# Editing a nanobody against a peptidase domain protein

The target is Peptidase S24/S26A/S26B/S26C domain-containing protein, from Pseudomonadota: MINVGSDHVLIDRMLVAEPSRTVIISIKGDSMMDAGLIDGDNIVVKREEIYKSGDIVVAIVDGDFTVKYLAKDAQGFYLKPGNQAYDDIRAKQEMKIFGLVTGSFRVY

The starting nanobody, numbered sequentially like the target: EVQLVESGGGLVQPGGSLRLSCAASGYTFIDYGFGWYRQAPGKGREFVAAINSNGNTAYADSVKGRFTISRDNSKNTVYLQMNSLRAEDTAVYYCAARERYGDIYRYWGQGTQVTVSS

Here is the predicted structure of the unmutated complex.
Amino acid sequence: MINVGSDHVLIDRMLVAEPSRTVIISIKGDSMMDAGLIDGDNIVVKREEIYKSGDIVVAIVDGDFTVKYLAKDAQGFYLKPGNQAYDDIRAKQEMKIFGLVTGSFRVY
Amino acid sequence: EVQLVESGGGLVQPGGSLRLSCAASGYTFIDYGFGWYRQAPGKGREFVAAINSNGNTAYADSVKGRFTISRDNSKNTVYLQMNSLRAEDTAVYYCAARERYGDIYRYWGQGTQVTVSS
């Protein structure tokens, strides 16, 4: 962290280390509430080649973006909500991981 | 395709109770998740409670222990039981529906006013 002024913090360096591989997406809904992500939060999403169980990911499921935990069991990988009022999503016809959620921020 | 109509709002004293109802039309009620959201004057819409097709529930921290969401699949109705009401609960309450695996609430009611005032 480098302070260029008396009270400056370089937030972009804290959140976005690799801008060419990173996008910011606004969350809609409450499916990741237990992970501290609420409607209107901004998430920092980094494109990766490898994802593991426990990662928070942005995925594309049947053409729709969703934010979930990536989870794994004996049947393979699936998407797990951070909210018990939502259902696990197993491999539907088309499920692709778009990127890894590496951070979030909220504007009041 | 899904229509939602809220009822049961009104004026109530602090510490009182109200039960909101959300009548849903459609043959696929069982396949939907539902939520209650509220909006106070001059503020953004905020999450209150959610219930999935299996009956599992979640609540905002501000209402845990006071509010209970439920659904009656035989009547195609979602309820919000609100107990121990406070002035800060004053808002228009909206019922919303989402497809079972969708994150986005695509269907919203017109809202019902809840006013908590002495």
């Amino acid at each position: 962290m480098i302070n260029v002024g008396s009270d400056h913090v370089l937030i972009d360096r804290m959140l976005v280390a690799e801008p060419s591989r990173t996008v910011i997406i606004s969350i809609k809904g409450d499916s990741m509430m237990d992970a501290g992500l609420i409607d209107g939060d901004n998430i920092v999403v980094k494109r990766e080649e490898i994802y593991k169980s426990g990662d928070i990911v942005v995925a594309i499921v049947d053409g729709d973006f969703t934010v979930k935990y990536l989870a794994k069991d004996a049947q393979g990988f699936y998407l797990k909500p951070g909210n018990q009022a939502y259902d696990d999503i197993r491999a539907k016809q088309e499920m692709k991981i778009f990127g890894l959620v590496t951070g979030s921020f909220r504007v009041y | 395709e899904v229509q939602l109509v809220e009822s049961g709002g009104g004026l109530v004293q602090p510490g009182g109770s109200l039960r909101l109802s959300c009548a849903a039309s459609g043959y696929t009620f069982i396949d939907y998740g539902f939520g209650w959201y509220r909006q106070a004057p001059g503020k953004g819409r905020e999450f209150v409670a959610a219930i999935n097709s299996n009956g599992n529930t979640a609540y905002a921290d501000s209402v845990k222990g006071r509010f209970t969401i439920s659904r009656d699949n035989s009547k195609n109705t979602v309820y919000l039981q609100m107990n121990s009401l406070r002035a800060e609960d004053t808002a228009v309450y909206y019922c919303a529906a989402r497809e079972r695996y969708g994150d986005i609430y695509r269907y919203w009611g017109q809202g019902t006013q809840v006013t908590v005032s002495s």

Every structure and every effect on binding here is a computed prediction rather than a measurement.

## R98F+Y105R

The double edit R98F+Y105R, in the binder's CDR3 loop, is predicted to be severely damaging compared with the starting design, which serves as the reference. Binder R98 hydrogen-bonds to the backbone of target A85 and rests against target Y86, while binder Y105 hydrogen-bonds to that same tyrosine. The mutant cannot be placed reliably on the target. A phenylalanine side chain cannot donate arginine's hydrogen bond, but either edit could be responsible.

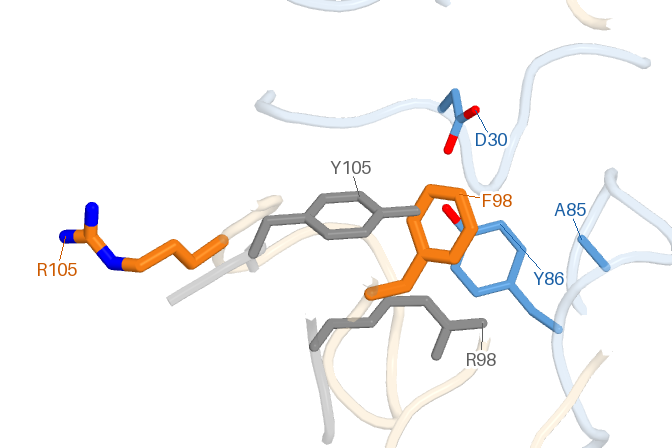
R98F+Y105R, with old side chains in gray, new ones in orange, and target D30, A85 and Y86 in blue. In every panel, a dashed line is a polar contact in that particular model; a bond that most other predictions lack is treated as absent in the text.

## D103P

D103P, also in CDR3, makes a far poorer predicted binder. In the reference, the aspartate hydrogen-bonds to target S31 and T66 and forms a salt bridge with target K68. With proline, no dependable binding geometry emerges. Proline has neither the charge nor the side-chain oxygens for those bonds, and its rigid ring may also distort the loop.

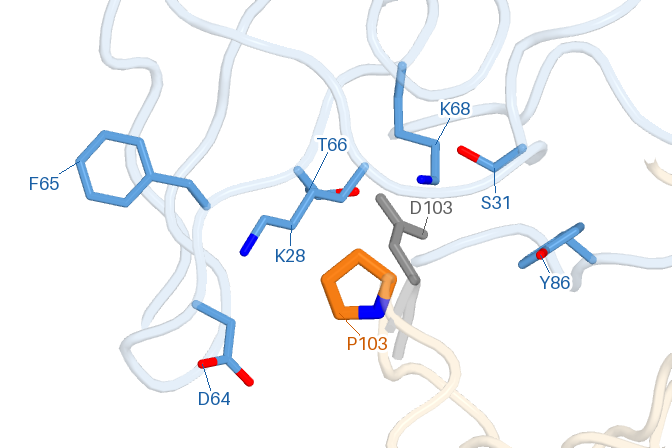
D103P among target residues including S31, T66 and K68.

## Y59L+G102S

Pairing Y59L in CDR2 with G102S in CDR3 is predicted to be advantageous. Binder position 59 only grazes target M33, and position 102 only grazes target Y86, both before and after the change. The contacts therefore do not explain the gain, and neither edit can take the credit alone. Both carry forward into the new reference.

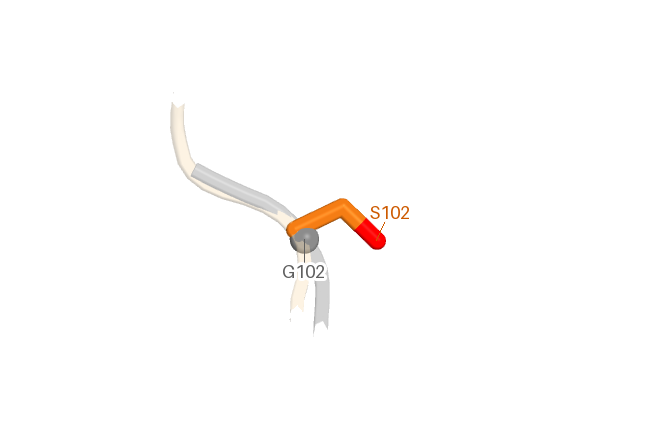
G102S, with no target residue near enough to be drawn.

## A50F

With A50F in CDR2, the modelled interface deteriorates sharply. The alanine lies just within reach of target A85, and the mutant has no trustworthy placement. A light contact does not always mean there is space to fill: a phenyl ring may be too large for this gap.

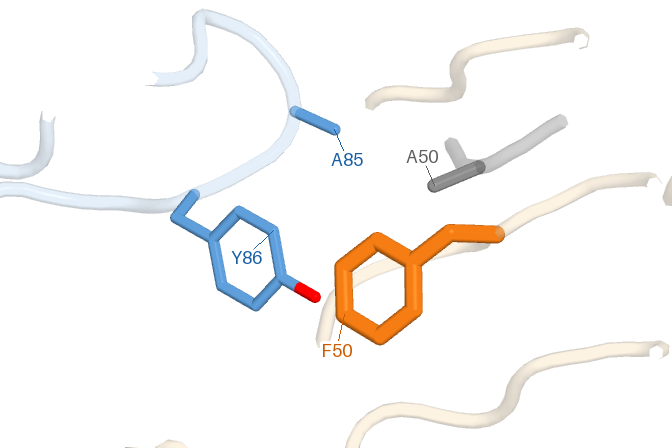
A50F beside target A85 and Y86.

## A58T

The CDR2 edit A58T is predicted to be tolerated, performing about as well as the reference. Alanine brushes target M33, N83 and A85, whereas threonine sits against M33 and N83 and hydrogen-bonds to the latter. The added contact brings no clear benefit, perhaps because a polar group must give up bonds to water as it enters an interface. The reference keeps A58.

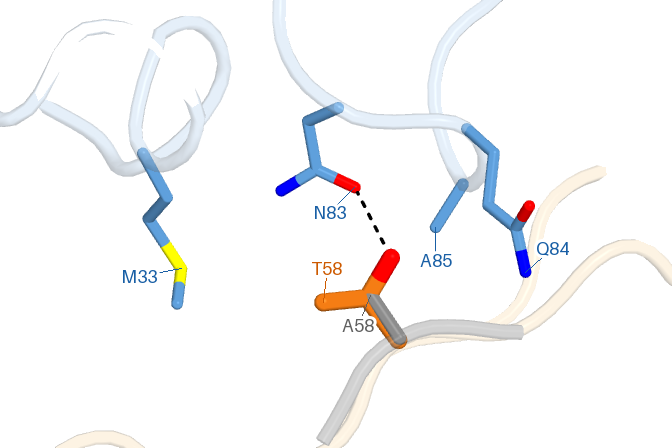
A58T with target M33, N83, Q84 and A85.

## A58S+R98L

A58S+R98L underperforms in silico by a wide margin, and its position on the target is uncertain. Binder A58 has only glancing contacts to lose and accepts threonine. Suspicion falls more on R98L, since a leucine side chain cannot hydrogen-bond to the backbone of target A85, although this mutant does not separate the edits.

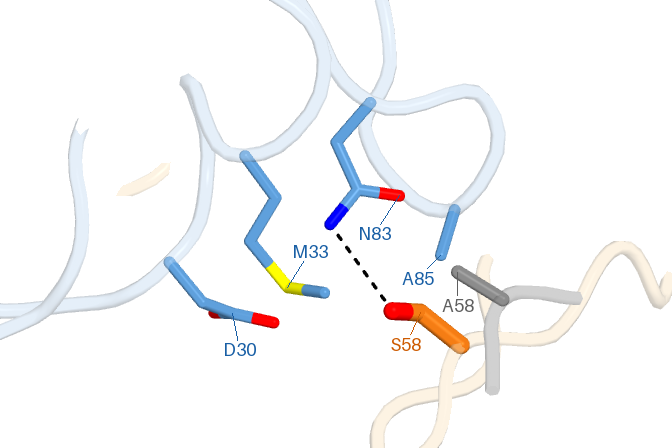
A58S near target D30, M33, N83 and A85.

## R98P

On its own, R98P is predicted to impair binding greatly, and it yields no credible complex. Proline removes the long, charged side chain that reaches target A85 and lies against target Y86. This shows that binder position 98 is sensitive, though the cause could be a strained CDR3 backbone as well as lost contacts.

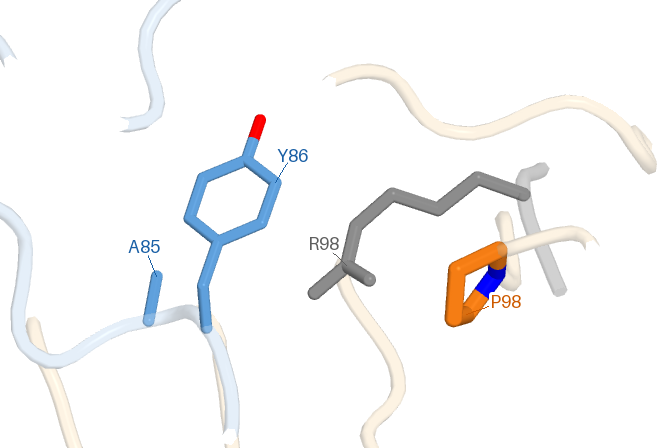
R98P next to target A85 and Y86.

## N52L+D103H

Combining N52L in CDR2 with D103H in CDR3 gives a much poorer predicted binder. Binder N52 normally leans on target A85 and hydrogen-bonds to target D87, a bond that leucine's side chain cannot make. Histidine, meanwhile, lacks the negative charge that pairs binder D103 with target K68. Either loss might explain why the mutant has no well-defined orientation on the target.

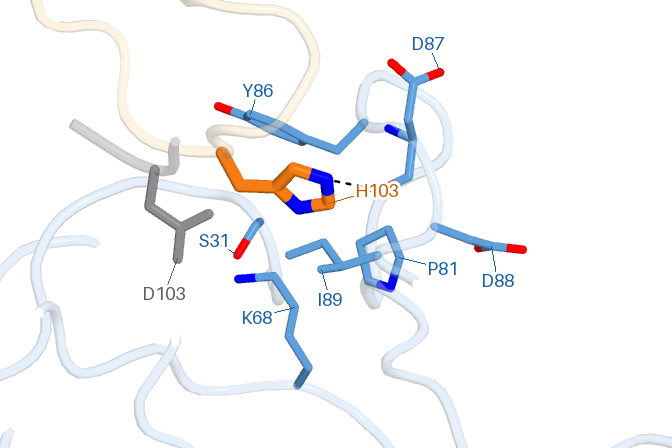
D103H with surrounding target residues, including S31, K68, Y86 and D87.

## Y101K+D103E

The modelled interface deteriorates severely with the CDR3 pair Y101K+D103E. In the reference, binder Y101 lies against target D87 and I89, and lysine replaces its ring with a flexible, charged chain. Glutamate keeps the charge at binder position 103 but adds a carbon, which could misalign it with target S31, T66 and K68. The mutant's structure is too uncertain to tell which matters.

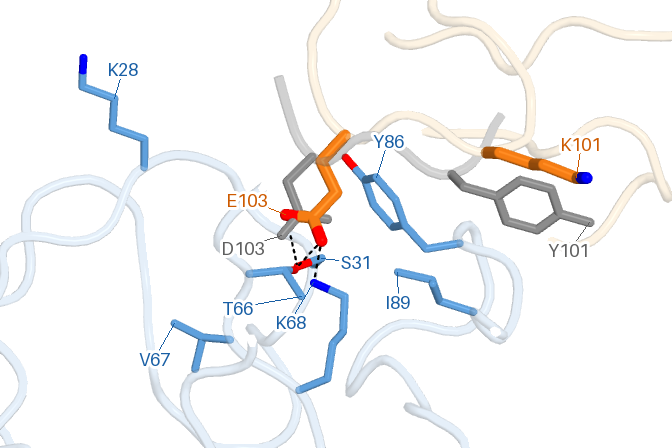
Y101K+D103E with target residues including S31, T66, K68 and I89.

## R98I

R98I is predicted to be highly damaging. Isoleucine offers a hydrophobic surface that could in principle meet target Y86, yet no reliable bound arrangement appears. Because it restricts the backbone less than proline does, the result suggests that arginine's own reach, charge or hydrogen bond to target A85 is important.

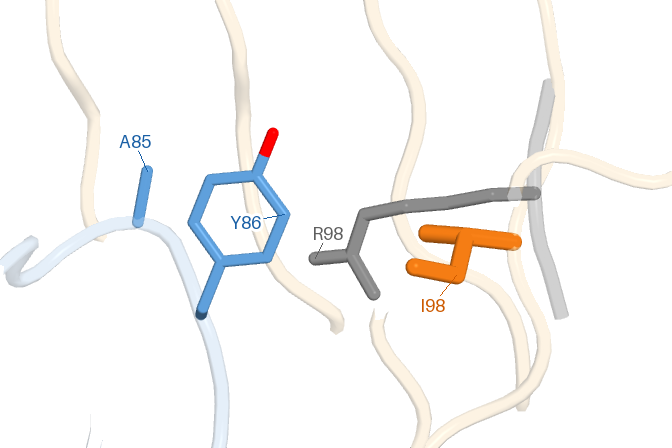
R98I alongside target A85 and Y86.

## D103Q

The single edit D103Q falls far below the reference in silico. Glutamine can still form hydrogen bonds, but it is longer than aspartate and cannot make a salt bridge with target K68. The binder's placement becomes doubtful, so polarity alone appears insufficient beside target S31 and T66.

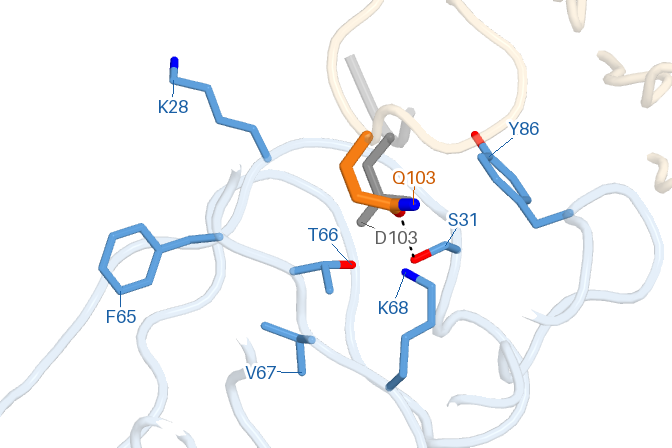
D103Q amid target residues including S31, T66, V67 and K68.

## R98K+D103N

Together, R98K and D103N are predicted to impair binding heavily. Both are conservative: lysine keeps arginine's positive charge, and asparagine keeps roughly aspartate's shape. Even so, the mutant finds no convincing fit. The binder may need the flat guanidinium group by target A85 and Y86, the negative charge by target K68, or both.

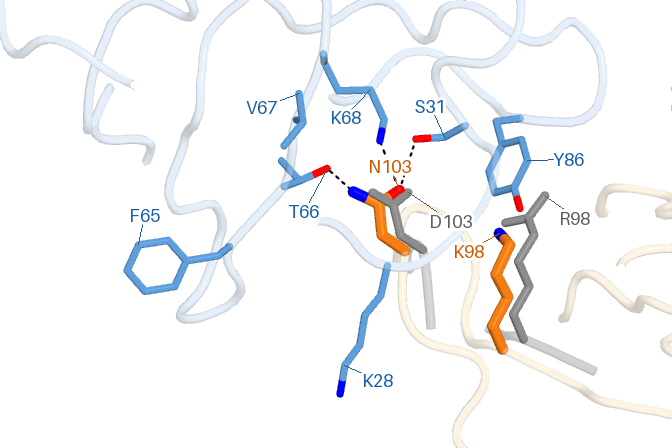
R98K+D103N with target residues including S31, T66, K68 and Y86.

## D103Y

D103Y is a far poorer predicted binder than the reference. A bulky, neutral ring replaces the small acid that links target S31, T66 and K68, and the way the chains meet is left unresolved. Taken with the other replacements here, this points to a site that selects for both short length and negative charge.

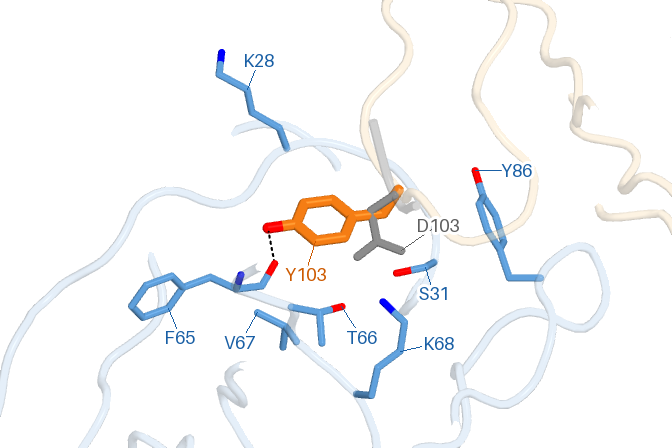
D103Y near target residues including K28, S31, T66 and K68.

## N52D+R98G

N52D+R98G underperforms badly in silico. The binder adopts a different pose, in which its D52 has no consistent partner and its G98 merely skims target K28. The earlier bonds from these positions to target D87 and A85 are gone. An aspartate could be repelled by target D87, but removing the arginine might be enough to explain the result.

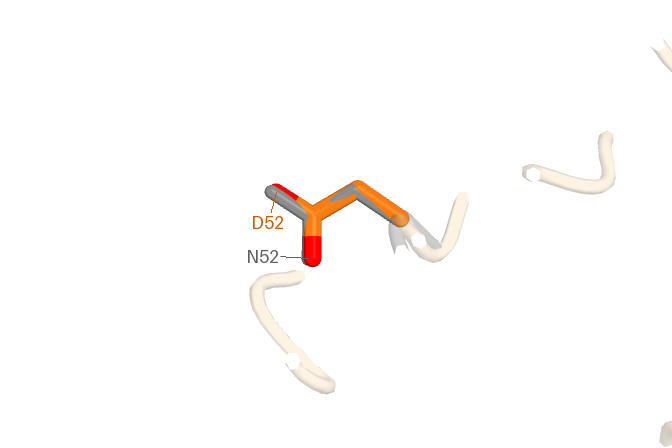
N52D, with the old binder overlaid on the new pose and no target residue close enough to draw.

## A50F+N56Y

The CDR2 pair A50F+N56Y is predicted to be very damaging. Both original residues make only faint contact, binder A50 with target A85 and binder N56 with target Q84 and A85. With the larger rings, the complex cannot be modelled with confidence. A50F already does this alone, so the mutant says little about N56Y except that it offers no rescue.

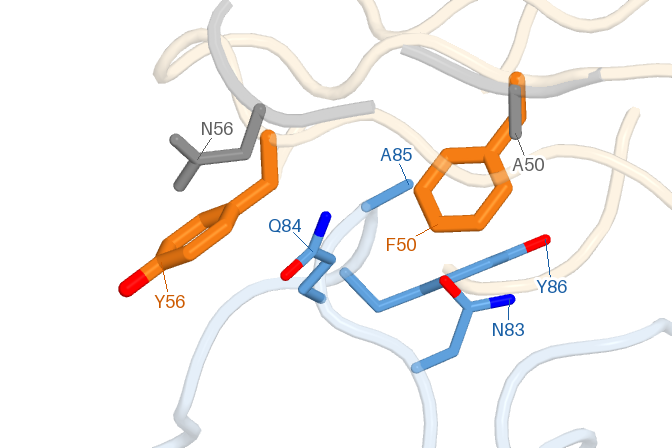
A50F+N56Y overlaid on the earlier design's pose, beside target N83, Q84, A85 and Y86.

## N52F

With N52F in CDR2, the modelled interface improves. Phenylalanine gives up the hydrogen bond to target D87 and instead lies across target A85, Y86 and D87. A broad ring plausibly covers this loop better than a small amide does.

The pose also shifts. Binder F47, in the framework, moves from target D30 and M33 to Q84 and A85, and binder A50 settles against target A85. Binder Y37 loses its hydrogen bond to target D30. The gain may owe something to this whole rearrangement, and N52F joins Y59L+G102S in the reference.

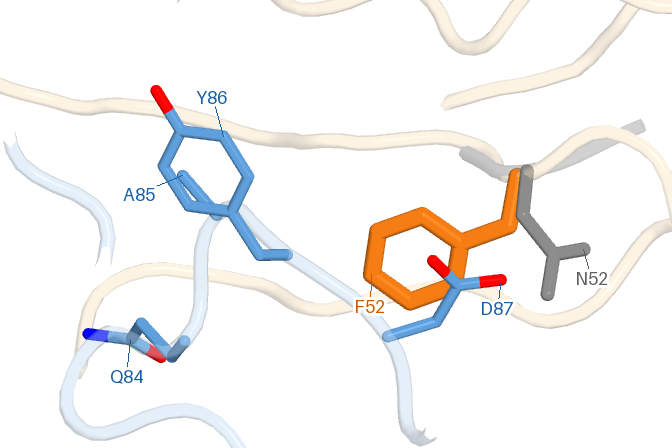
N52F with target Q84, A85, Y86 and D87, the old binder overlaid on the new pose.

## Y101V

The CDR3 edit Y101V outperforms the updated reference in silico. In that reference, the tyrosine contacts target V61, D62 and I89 and hydrogen-bonds to D62. Valine nestles against target V61, D64, T66 and I89, a partly hydrophobic patch that seems to suit a compact, branched side chain.

Next door, binder R100 gains a salt bridge with target D62, a hydrogen bond to the backbone of target R90 and contact with target K92. Binder D103 loses its packing against target S31. Removing the ring may free target D62 to pair with the arginine, so part of the benefit could be indirect. Y101V is carried forward.

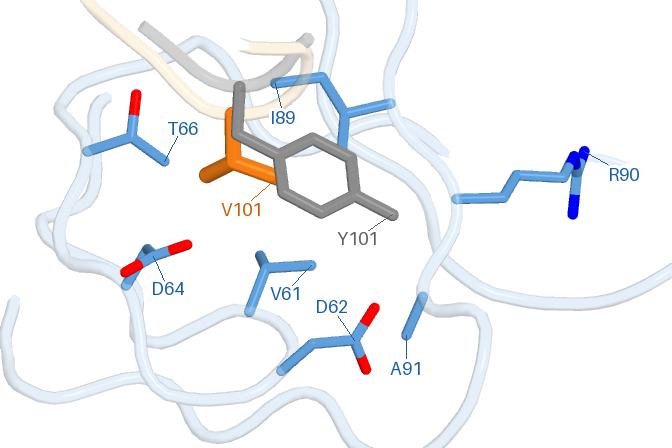
Y101V among target residues including V61, D62, D64, T66 and I89.

## A50F in the updated reference

Added to the reference that now carries F52 and V101, A50F is again predicted to impair binding greatly. Binder A50 sits snugly against target A85 here, and the phenylalanine mutant has no reliable placement. The shifted pose apparently leaves too little room for a ring, just as the earlier one does.

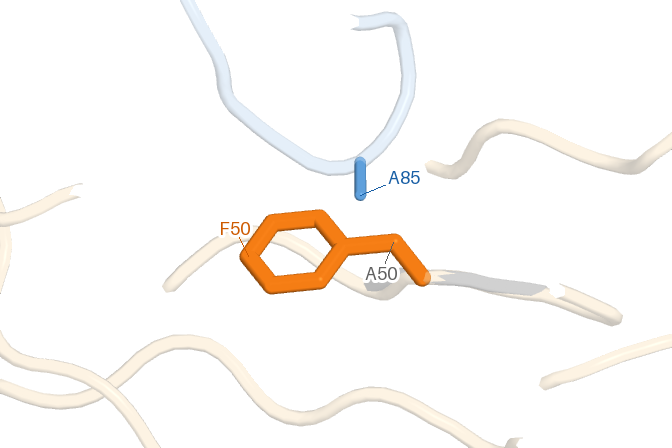
A50F overlaid on the earlier design's pose, next to target A85.

## The resulting design

The best design is N52F+Y59L+Y101V+G102S, a far better predicted binder than the starting nanobody, with a confidently modelled interface.

Its sequence is: EVQLVESGGGLVQPGGSLRLSCAASGYTFIDYGFGWYRQAPGKGREFVAAIFSNGNTALADSVKGRFTISRDNSKNTVYLQMNSLRAEDTAVYYCAARERVSDIYRYWGQGTQVTVSS

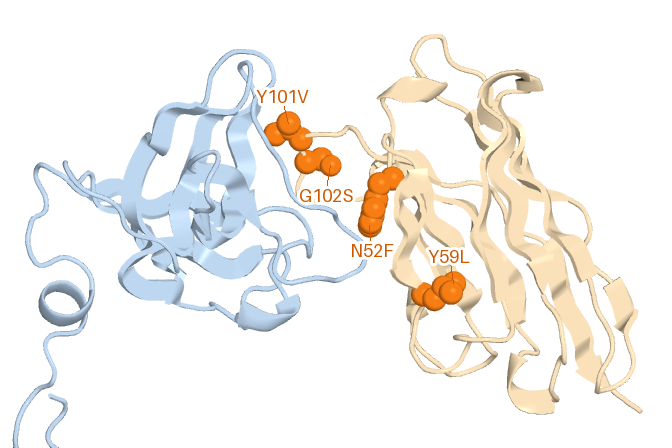
The whole final complex, with the target in pale blue, the binder in pale orange and side chains that differ from the start as orange spheres.

## What this target wants from a binder

The predictions favor a CDR3 anchored by D103 and R98. In the final model, the short acid at binder position 103 hydrogen-bonds to target S31, T66 and the backbone of V67, and pairs with target K68. Binder R98 rests on target Y86 and now forms a salt bridge with target D87. Every mutant that replaces either anchor fares far worse in silico.

Around these anchors, the predictions favor close coverage of the target loop from Q84 to D87. The binder supplies it with an aromatic ring at 52, supported by F47, a small alanine at 50 and Y105. A compact hydrophobic residue at binder position 101 suits the patch around target V61 and I89, with binder R100 reaching target D62. Binder L59 and S102 are favored as a pair, though their separate roles are unknown, and position 58 accepts alanine or threonine.

The changes to avoid, by these predictions, are a bulky ring at binder position 50, loss of the arginine at 98, and a neutral or larger residue at 103. Even conservative swaps at the anchors deserve caution, although they appear here only in double mutants.